The target is the ATP synthase epsilon chain from Actinomycetota: MAELNVEIVAVDRNIWSGTAKFLFTRTTVGEIGILPRHIPLVAQLVDDAMVRVEREGEKDLRIAVDGGFLSVTEEGVSILAESAEFESEIDEAAAKQDSESDDPRIAARGRARLRAVGAID

The starting binder is a nanobody (VHH) of 121 residues: QVQLQESGGGLEQPGGSLRLSCATSGVGGWILSMGWYRQAPGKQRELVATFILFRGPKYADFVEGRFTISRDNAKNTVYLQMNGLRPEDTAVYYCHAFVYYYTSFKREEYWGQGTQVTVSS

Co-folded model of the target and the binder:
Amino acid sequence: MAELNVEIVAVDRNIWSGTAKFLFTRTTVGEIGILPRHIPLVAQLVDDAMVRVEREGEKDLRIAVDGGFLSVTEEGVSILAESAEFESEIDEAAAKQDSESDDPRIAARGRARLRAVGAID
Amino acid sequence: QVQLQESGGGLEQPGGSLRLSCATSGVGGWILSMGWYRQAPGKQRELVATFILFRGPKYADFVEGRFTISRDNAKNTVYLQMNGLRPEDTAVYYCHAFVYYYTSFKREEYWGQGTQVTVSS
Repeated sequence: MAELNVEIVAVDRNIWSGTAKFLFTRTTVGEIGILPRHIPLVAQLVDDAMVRVEREGEKDLRIAVDGGFLSVTEEGVSILAESAEFESEIDEAAAKQDSESDDPRIAARGRARLRAVGAID
Repeated sequence: QVQLQESGGGLEQPGGSLRLSCATSGVGGWILSMGWYRQAPGKQRELVATFILFRGPKYADFVEGRFTISRDNAKNTVYLQMNGLRPEDTAVYYCHAFVYYYTSFKREEYWGQGTQVTVSS
């Protein structure tokens, strides 16, 4: 089966590298799903983005992303994020509290984390 | 190929001002950071000021509010406004950039040729 190379990076480090059969996320112009050989594009992720990486024979990887850009090329998908948090790292109670914050940036981060753990859509 | 072109150096009196410019060309990736380092004779190169993606400007402590970094995105140019110059500011000032290439999944570091700043004692 064809696979997609995926790189998730921060300014100063790599967060995750691997292969996937499918990547899903939400950009400022809509939801997008990336399969192998997807046409090239560059997009900005929404403030409360969750990235889902579907892998062959493994559990889906779900990642809350704080600020970011997405690029699709012939080489694969790159996601550049200010920070990222994997589903397994997320404290759901803290994320729920954050999602109710009056600060829009904290609230967006809370929603991204809730999406990553599956508590909201 | 990425090129960093500095200008604006020269000779100045203590308390004077200079404005350094760094123009970029040939960038085919995401600029992760861009700014200025300096190197006095016999000393190590040290950060002066830089823009960091998502975080904005960062200044070395010795700047003490005297220098201001700014960007003109339309001209792909970064500036360093240097006020209150001191003899200790005498150095070669280098433009520096980190770029992430989503076509190769690599970070690359670039340096300009340097511009001499001399503050008379």

The site lies mostly on the target's β-strands. Target residues V9, F69 and L80, with V11 in a loop, offer a hydrophobic surface, accompanied by polar S71, T73 and S78 and charged residues such as D12, R13 and E82. The nanobody meets it with W30 and L32 from CDR1, L53 and F54 from CDR2, and Y100, Y102, F105 and R107 from CDR3. Numbering runs sequentially along each chain and follows no antibody scheme.

All structures and binding effects here are computed, and only experiments could confirm them. Each step modifies the baseline, meaning the best design so far, and is compared with it.

## Step 1: R55→S/Y102→V

Predicted affinity decreases sharply. In the baseline, the binder's R55 only grazes target E82, while the Y102 ring rests against target S71 and T73. The variant cannot be placed on the target with confidence. Valine may be too short to replace the ring, but either change could be responsible, and both are dropped.

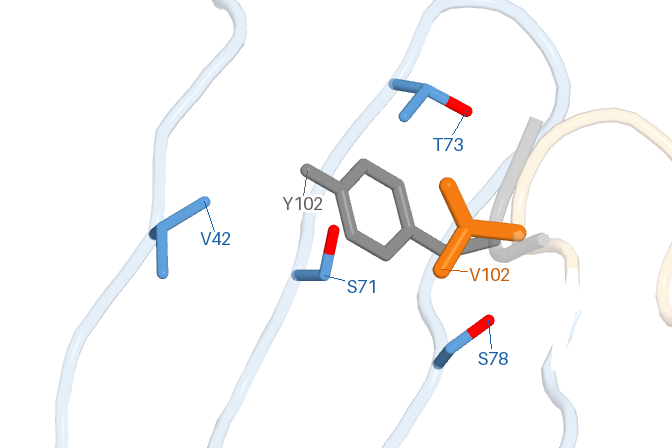
Y102→V near target V42, S71, T73 and S78, with the old side chain in gray, the new one in orange and target residues in blue. In every panel, a dashed line is a polar contact in that particular model; the discussion ignores those that don't recur across predictions.

## Step 2: V99→I

This change is predicted to be tolerated, without a gain. Neither valine nor the slightly larger isoleucine makes a lasting target contact from this CDR3 position, which may be why the extra carbon matters so little. The baseline keeps V99.

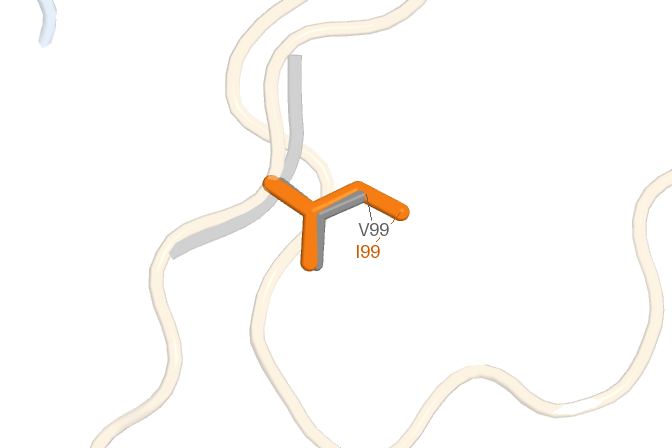
V99→I, with no target residue close enough to draw.

## Step 3: L32→Y/R55→F

The pair is predicted to be severely damaging and is discarded. The binder's L32 sits against target V11 and L80, a natural match for leucine, and R55 is at the fringe near E82. Two added rings might crowd the interface, though there is no reliable model of the variant complex to check.

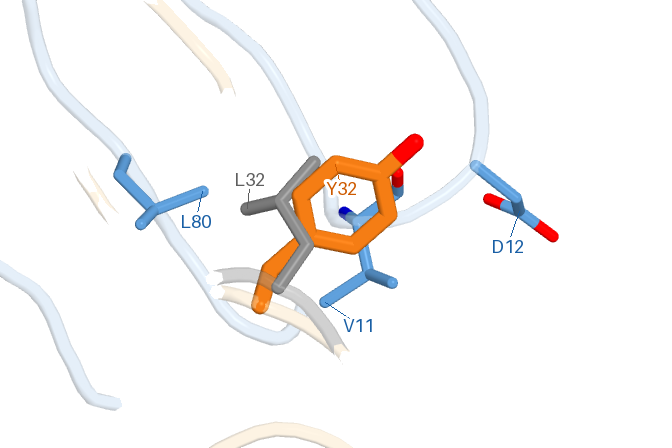
L32→Y laid onto the earlier design's pose, beside target V11, D12 and L80.

## Step 4: R55→W/F105→I

Predicted affinity again decreases steeply, so the starting design remains the baseline. Its F105 lies across target N5, E7 and E75, where a flat ring may cover more surface than isoleucine could. The variant's binding position is uncertain. R55 has now been replaced in three damaging pairs, so it may matter more than its faint contact with E82 suggests, but none isolates it.

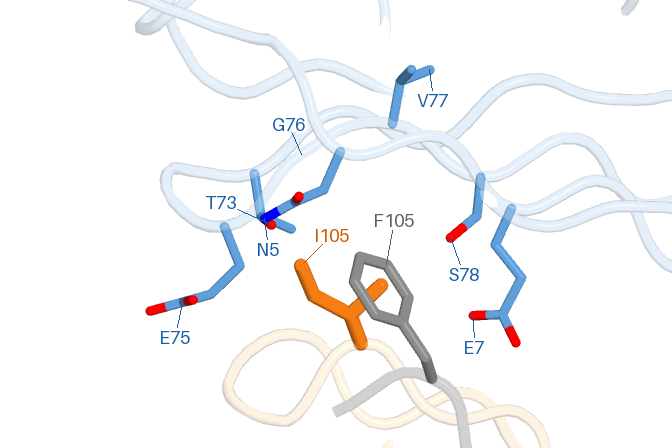
F105→I among target N5, E7, T73, E75, G76, V77 and S78.

## Step 5: S33→R/S104→V

Predicted affinity increases, and both changes enter the baseline. Serine at CDR1 position 33 has no stable partner, whereas the long, positive arginine forms a salt bridge with target D12. Position 104 in CDR3 makes no persistent contact before or after. The bridge is a tempting explanation, although this step cannot separate the two changes.

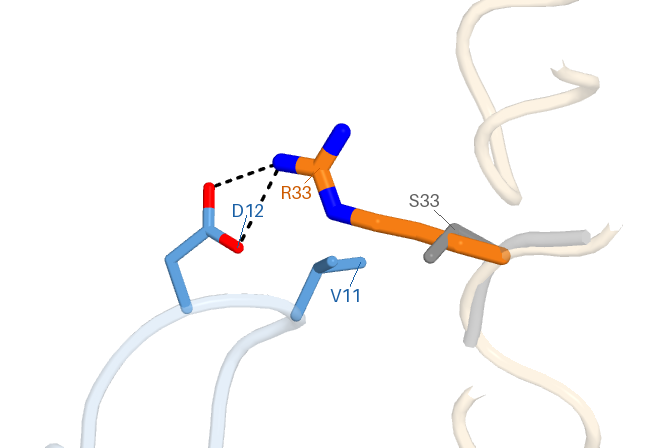
S33→R beside target V11 and D12.

## Step 6: G28→S/Y101→H

This pair is predicted to be advantageous and is carried forward. Neither position 28 in CDR1 nor 101 in CDR3 steadily engages the target in either form. Elsewhere, the binder's F54 picks up a contact with target V11, one it also has in the starting design. A subtle shift in loop shape is possible, but direct contacts at the changed positions do not explain the gain.

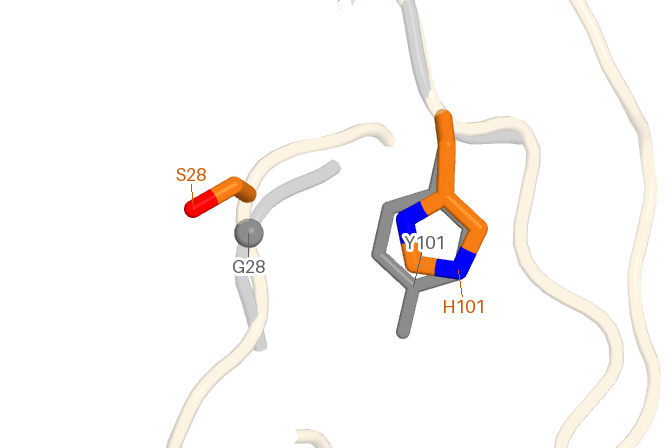
G28→S/Y101→H, with no target residue near enough to show.

## Step 7: R33→S/V99→I

Predicted affinity is essentially unchanged, and the baseline stays. Returning to serine removes the salt bridge to target D12, while position 99 still has no regular partner. Since V99→I alone is neutral in step 2, the R33 bridge appears dispensable here, which cautions against crediting it for step 5.

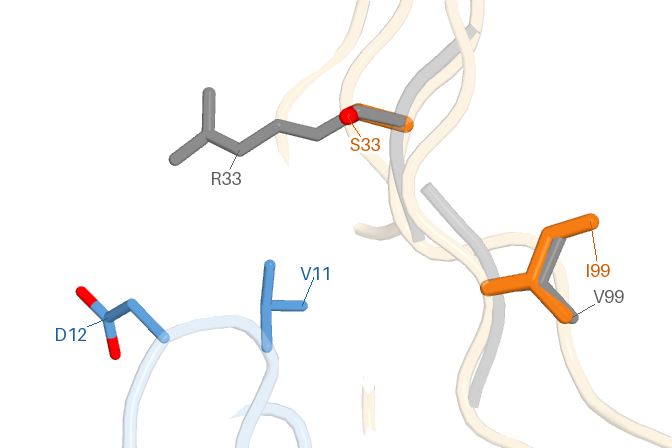
R33→S/V99→I, shown with target V11 and D12.

## Step 8: R107→K

Lysine is predicted to be tolerated, though it does not displace arginine from the baseline. Both residues hydrogen bond to target N14 and to the backbone of A10, V11 and R13, so one long, positive donor seems able to stand in for another. Elsewhere, the binder's Y100 settles against target S78, and F54 loses touch with V11.

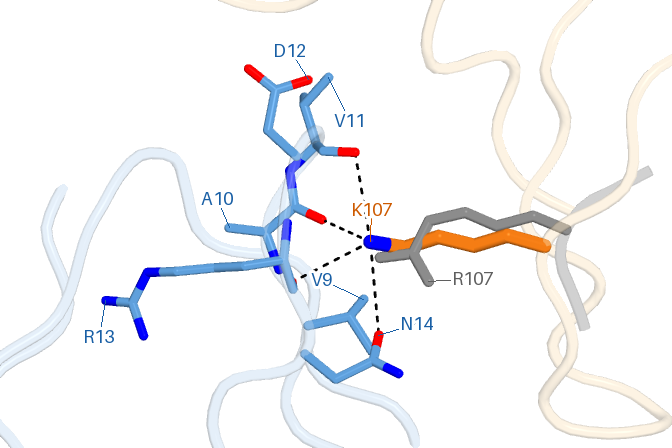
R107→K along the target stretch from V9 to N14.

## Step 9: F54→M/Y102→L

Together these changes are predicted to be highly damaging, and neither is kept. The binder's F54 spans target V11, G67, F69, L80, A81 and E82; methionine retains most of that patch but misses V11. Leucine at 102 keeps target S71 and loses T73. Neighboring contacts also rearrange. Broad rings probably fit these surfaces better, though each one's share of the loss is unknown.

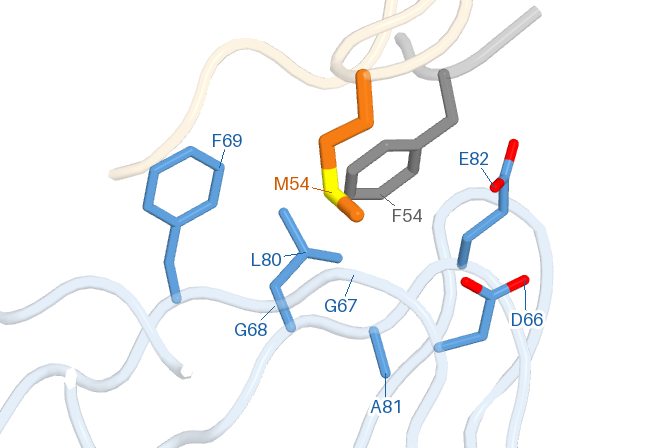
F54→M against target D66 to F69 and L80 to E82.

## Step 10: F54→L

With this single change, predicted affinity decreases. Leucine still meets target F69, L80, A81 and E82 but no longer reaches V11 or G67. The binder's R55, which by now forms a salt bridge with target D12, switches to E82. Hydrophobicity alone seems insufficient at position 54, where the ring's size and shape likely count. F54 stays.

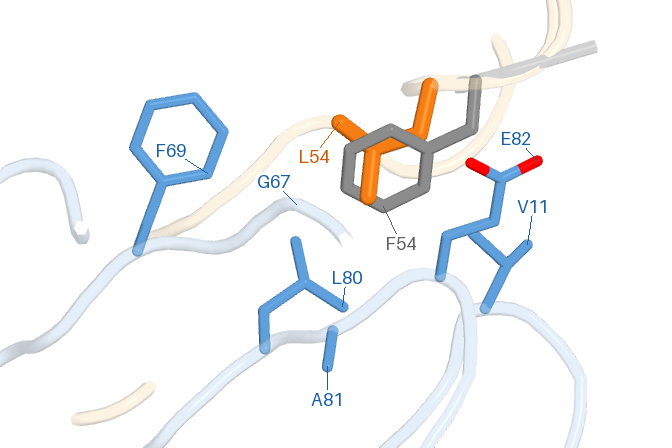
F54→L surrounded by target V11, G67, F69, L80, A81 and E82.

## Step 11: L32→M/T103→K

The combination is predicted to be damaging and is set aside. Methionine at 32 keeps leucine's contact with target L80 and adds V11. Lysine at 103 leans on target T73, where threonine only brushes T73 and E75. These contacts leave the loss unexplained, a reminder that touching more of the target need not improve a design.

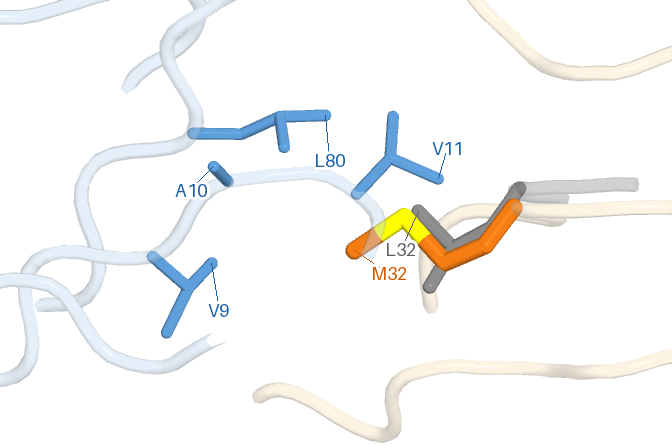
L32→M near target V9, A10, V11 and L80.

## Step 12: L32→K/L53→Y

A large decrease in predicted affinity follows, with no dependable placement of the variant. Both binder leucines press against target L80 in the baseline. A charged lysine and a bulkier, more polar tyrosine plausibly suit that oily spot poorly, although their effects cannot be separated. The leucines remain.

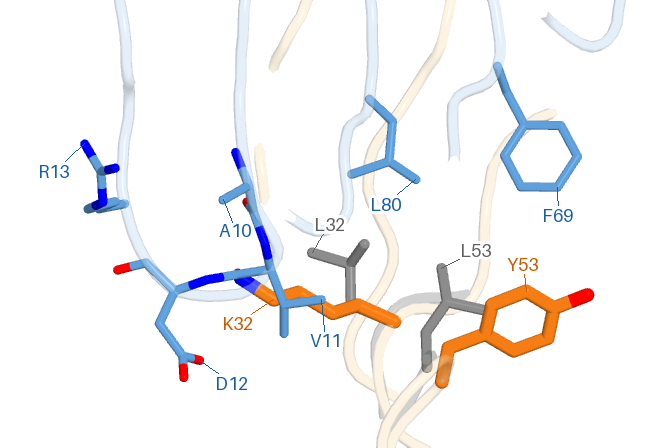
L32→K/L53→Y laid onto the earlier design's pose, with target A10 to R13, F69 and L80.

## Step 13: W30→F/R33→S

This pair is predicted to be strongly damaging and is not adopted. The binder's W30 covers target F69, L70, S71, S78 and L80, and the smaller phenylalanine gives up L70 and S78. Target D12 also loses its salt bridges to both R33 and R55. Because R33→S is tolerated in step 7, suspicion falls on the loss of tryptophan's broad ring, but a combined effect remains possible.

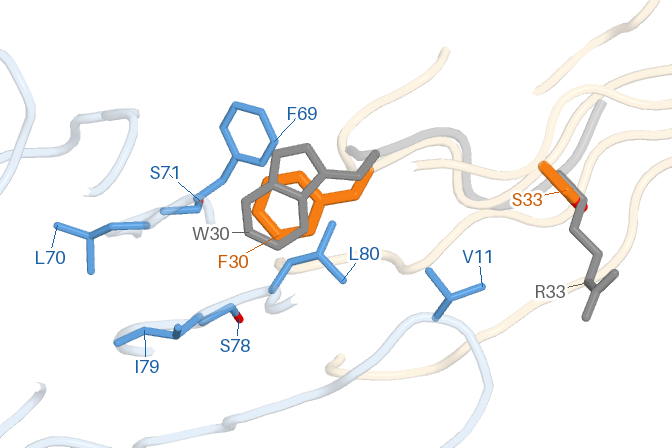
W30→F/R33→S with target V11, F69 to S71 and S78 to L80.

## Step 14: R107→Y

Predicted affinity holds about level, and R107 is retained. Tyrosine preserves hydrogen bonds to the backbone of target A10 and R13 and rests against R13, but loses the bonds to V11 and N14. The new packing may offset that loss. The binder's R33 also lets go of target D12, again without an evident cost.

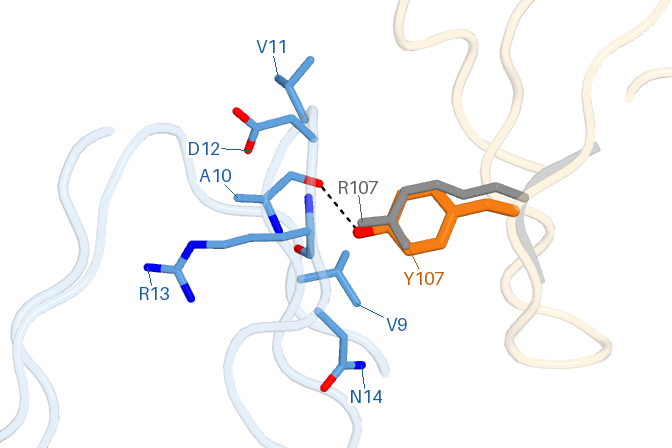
R107→Y beside target residues V9 through N14.

## Step 15: R55→Q/Y100→F

Predicted affinity decreases, leaving the baseline as it is. Neutral glutamine cannot maintain R55's salt bridge with target D12. Phenylalanine at 100 still touches target V9 but lacks the hydroxyl for a hydrogen bond to S78. Either missing polar interaction, or both, could account for the result.

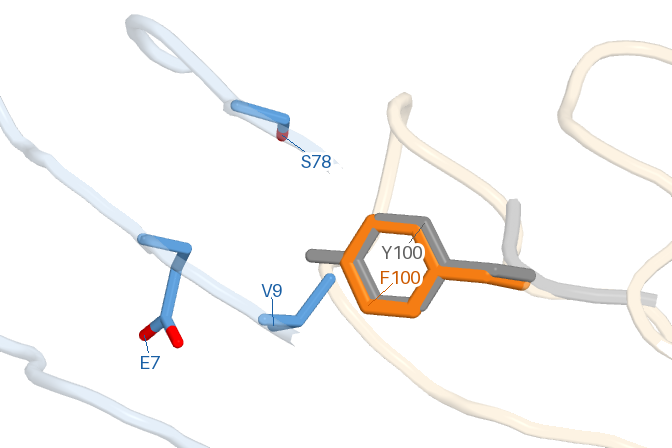
Y100→F near target E7, V9 and S78.

## Step 16: Y102→E

Glutamate is predicted to be damaging, so tyrosine stays. Where the ring lies on target S71 and T73, glutamate hydrogen bonds to S71 and still touches T73. Contacts shift elsewhere too: despite some gains, the binder's W30 loses target L70 and S78, and L32 loses L80. A new hydrogen bond apparently cannot make up for the ring and the surrounding fit.

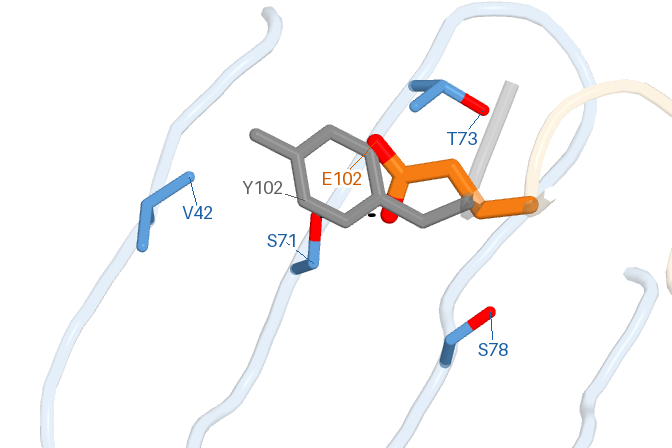
Y102→E next to target V42, S71, T73 and S78.

## Step 17: F98→H

Predicted affinity increases, and histidine joins the baseline. Phenylalanine at this CDR3 position only skims target V11, and histidine has no consistent target contact. Meanwhile, the binder's W30 gains a contact with target I79. The smaller, more polar residue may help the loops settle, but any such explanation is indirect.

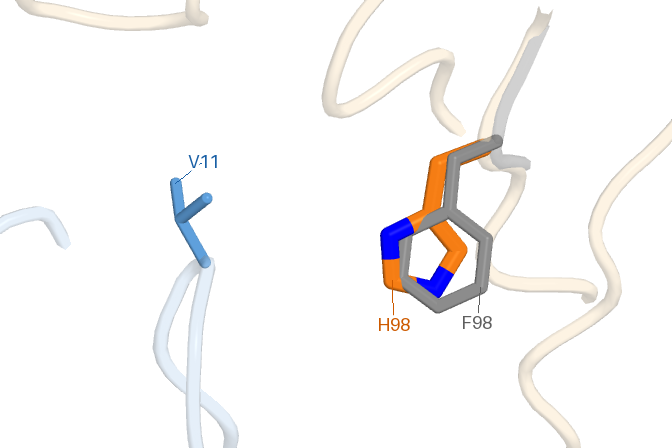
F98→H near target V11.

## What this target wants

The best design carries G28→S/S33→R/F98→H/Y101→H/S104→V, and its predicted affinity is far higher than that of the start, with a confidently modelled interface.

Its sequence is: QVQLQESGGGLEQPGGSLRLSCATSGVSGWILRMGWYRQAPGKQRELVATFILFRGPKYADFVEGRFTISRDNAKNTVYLQMNGLRPEDTAVYYCHAHVYHYTVFKREEYWGQGTQVTVSS

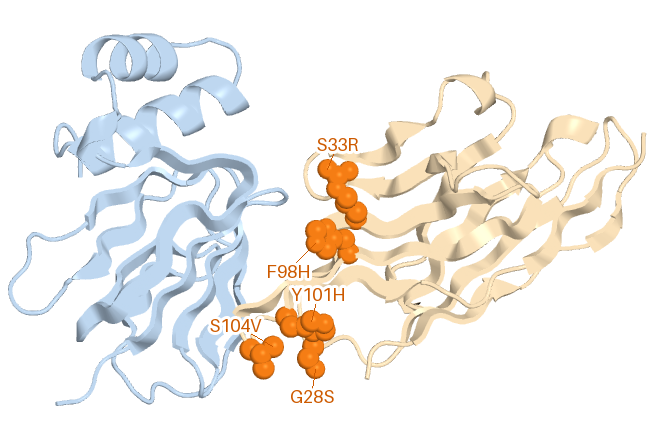
The final complex, with the target in pale blue, the binder in pale orange and side chains that differ from the start as orange spheres.

The predictions favor a hydrophobic core over target F69 and L80: a broad tryptophan at binder position 30, phenylalanine at 54, and leucines at 32 and 53. Around it, they favor aromatic CDR3 residues, with Y100 on target V9, Y102 on S71 and T73, and F105 across N5, E7, E75 and G76. The evidence is cleanest for F54 and Y102, since the others are changed only in pairs.

At the target's A10 to N14 stretch, the models favor a hydrogen bond donor at binder position 107, where arginine, lysine and tyrosine fare similarly. Target D12 pairs with the binder's R33 and R55. The R33 bridge looks optional, while R55 is safer kept, as every pair replacing it is predicted to be damaging.

The predictions argue against shrinking the contact rings, putting glutamate at 102, or trading the core leucines for charged or bulkier residues. The predicted gains all come from positions that start with little or no target contact, so the favored approach is to preserve the aromatic and leucine core and vary the loop residues around it.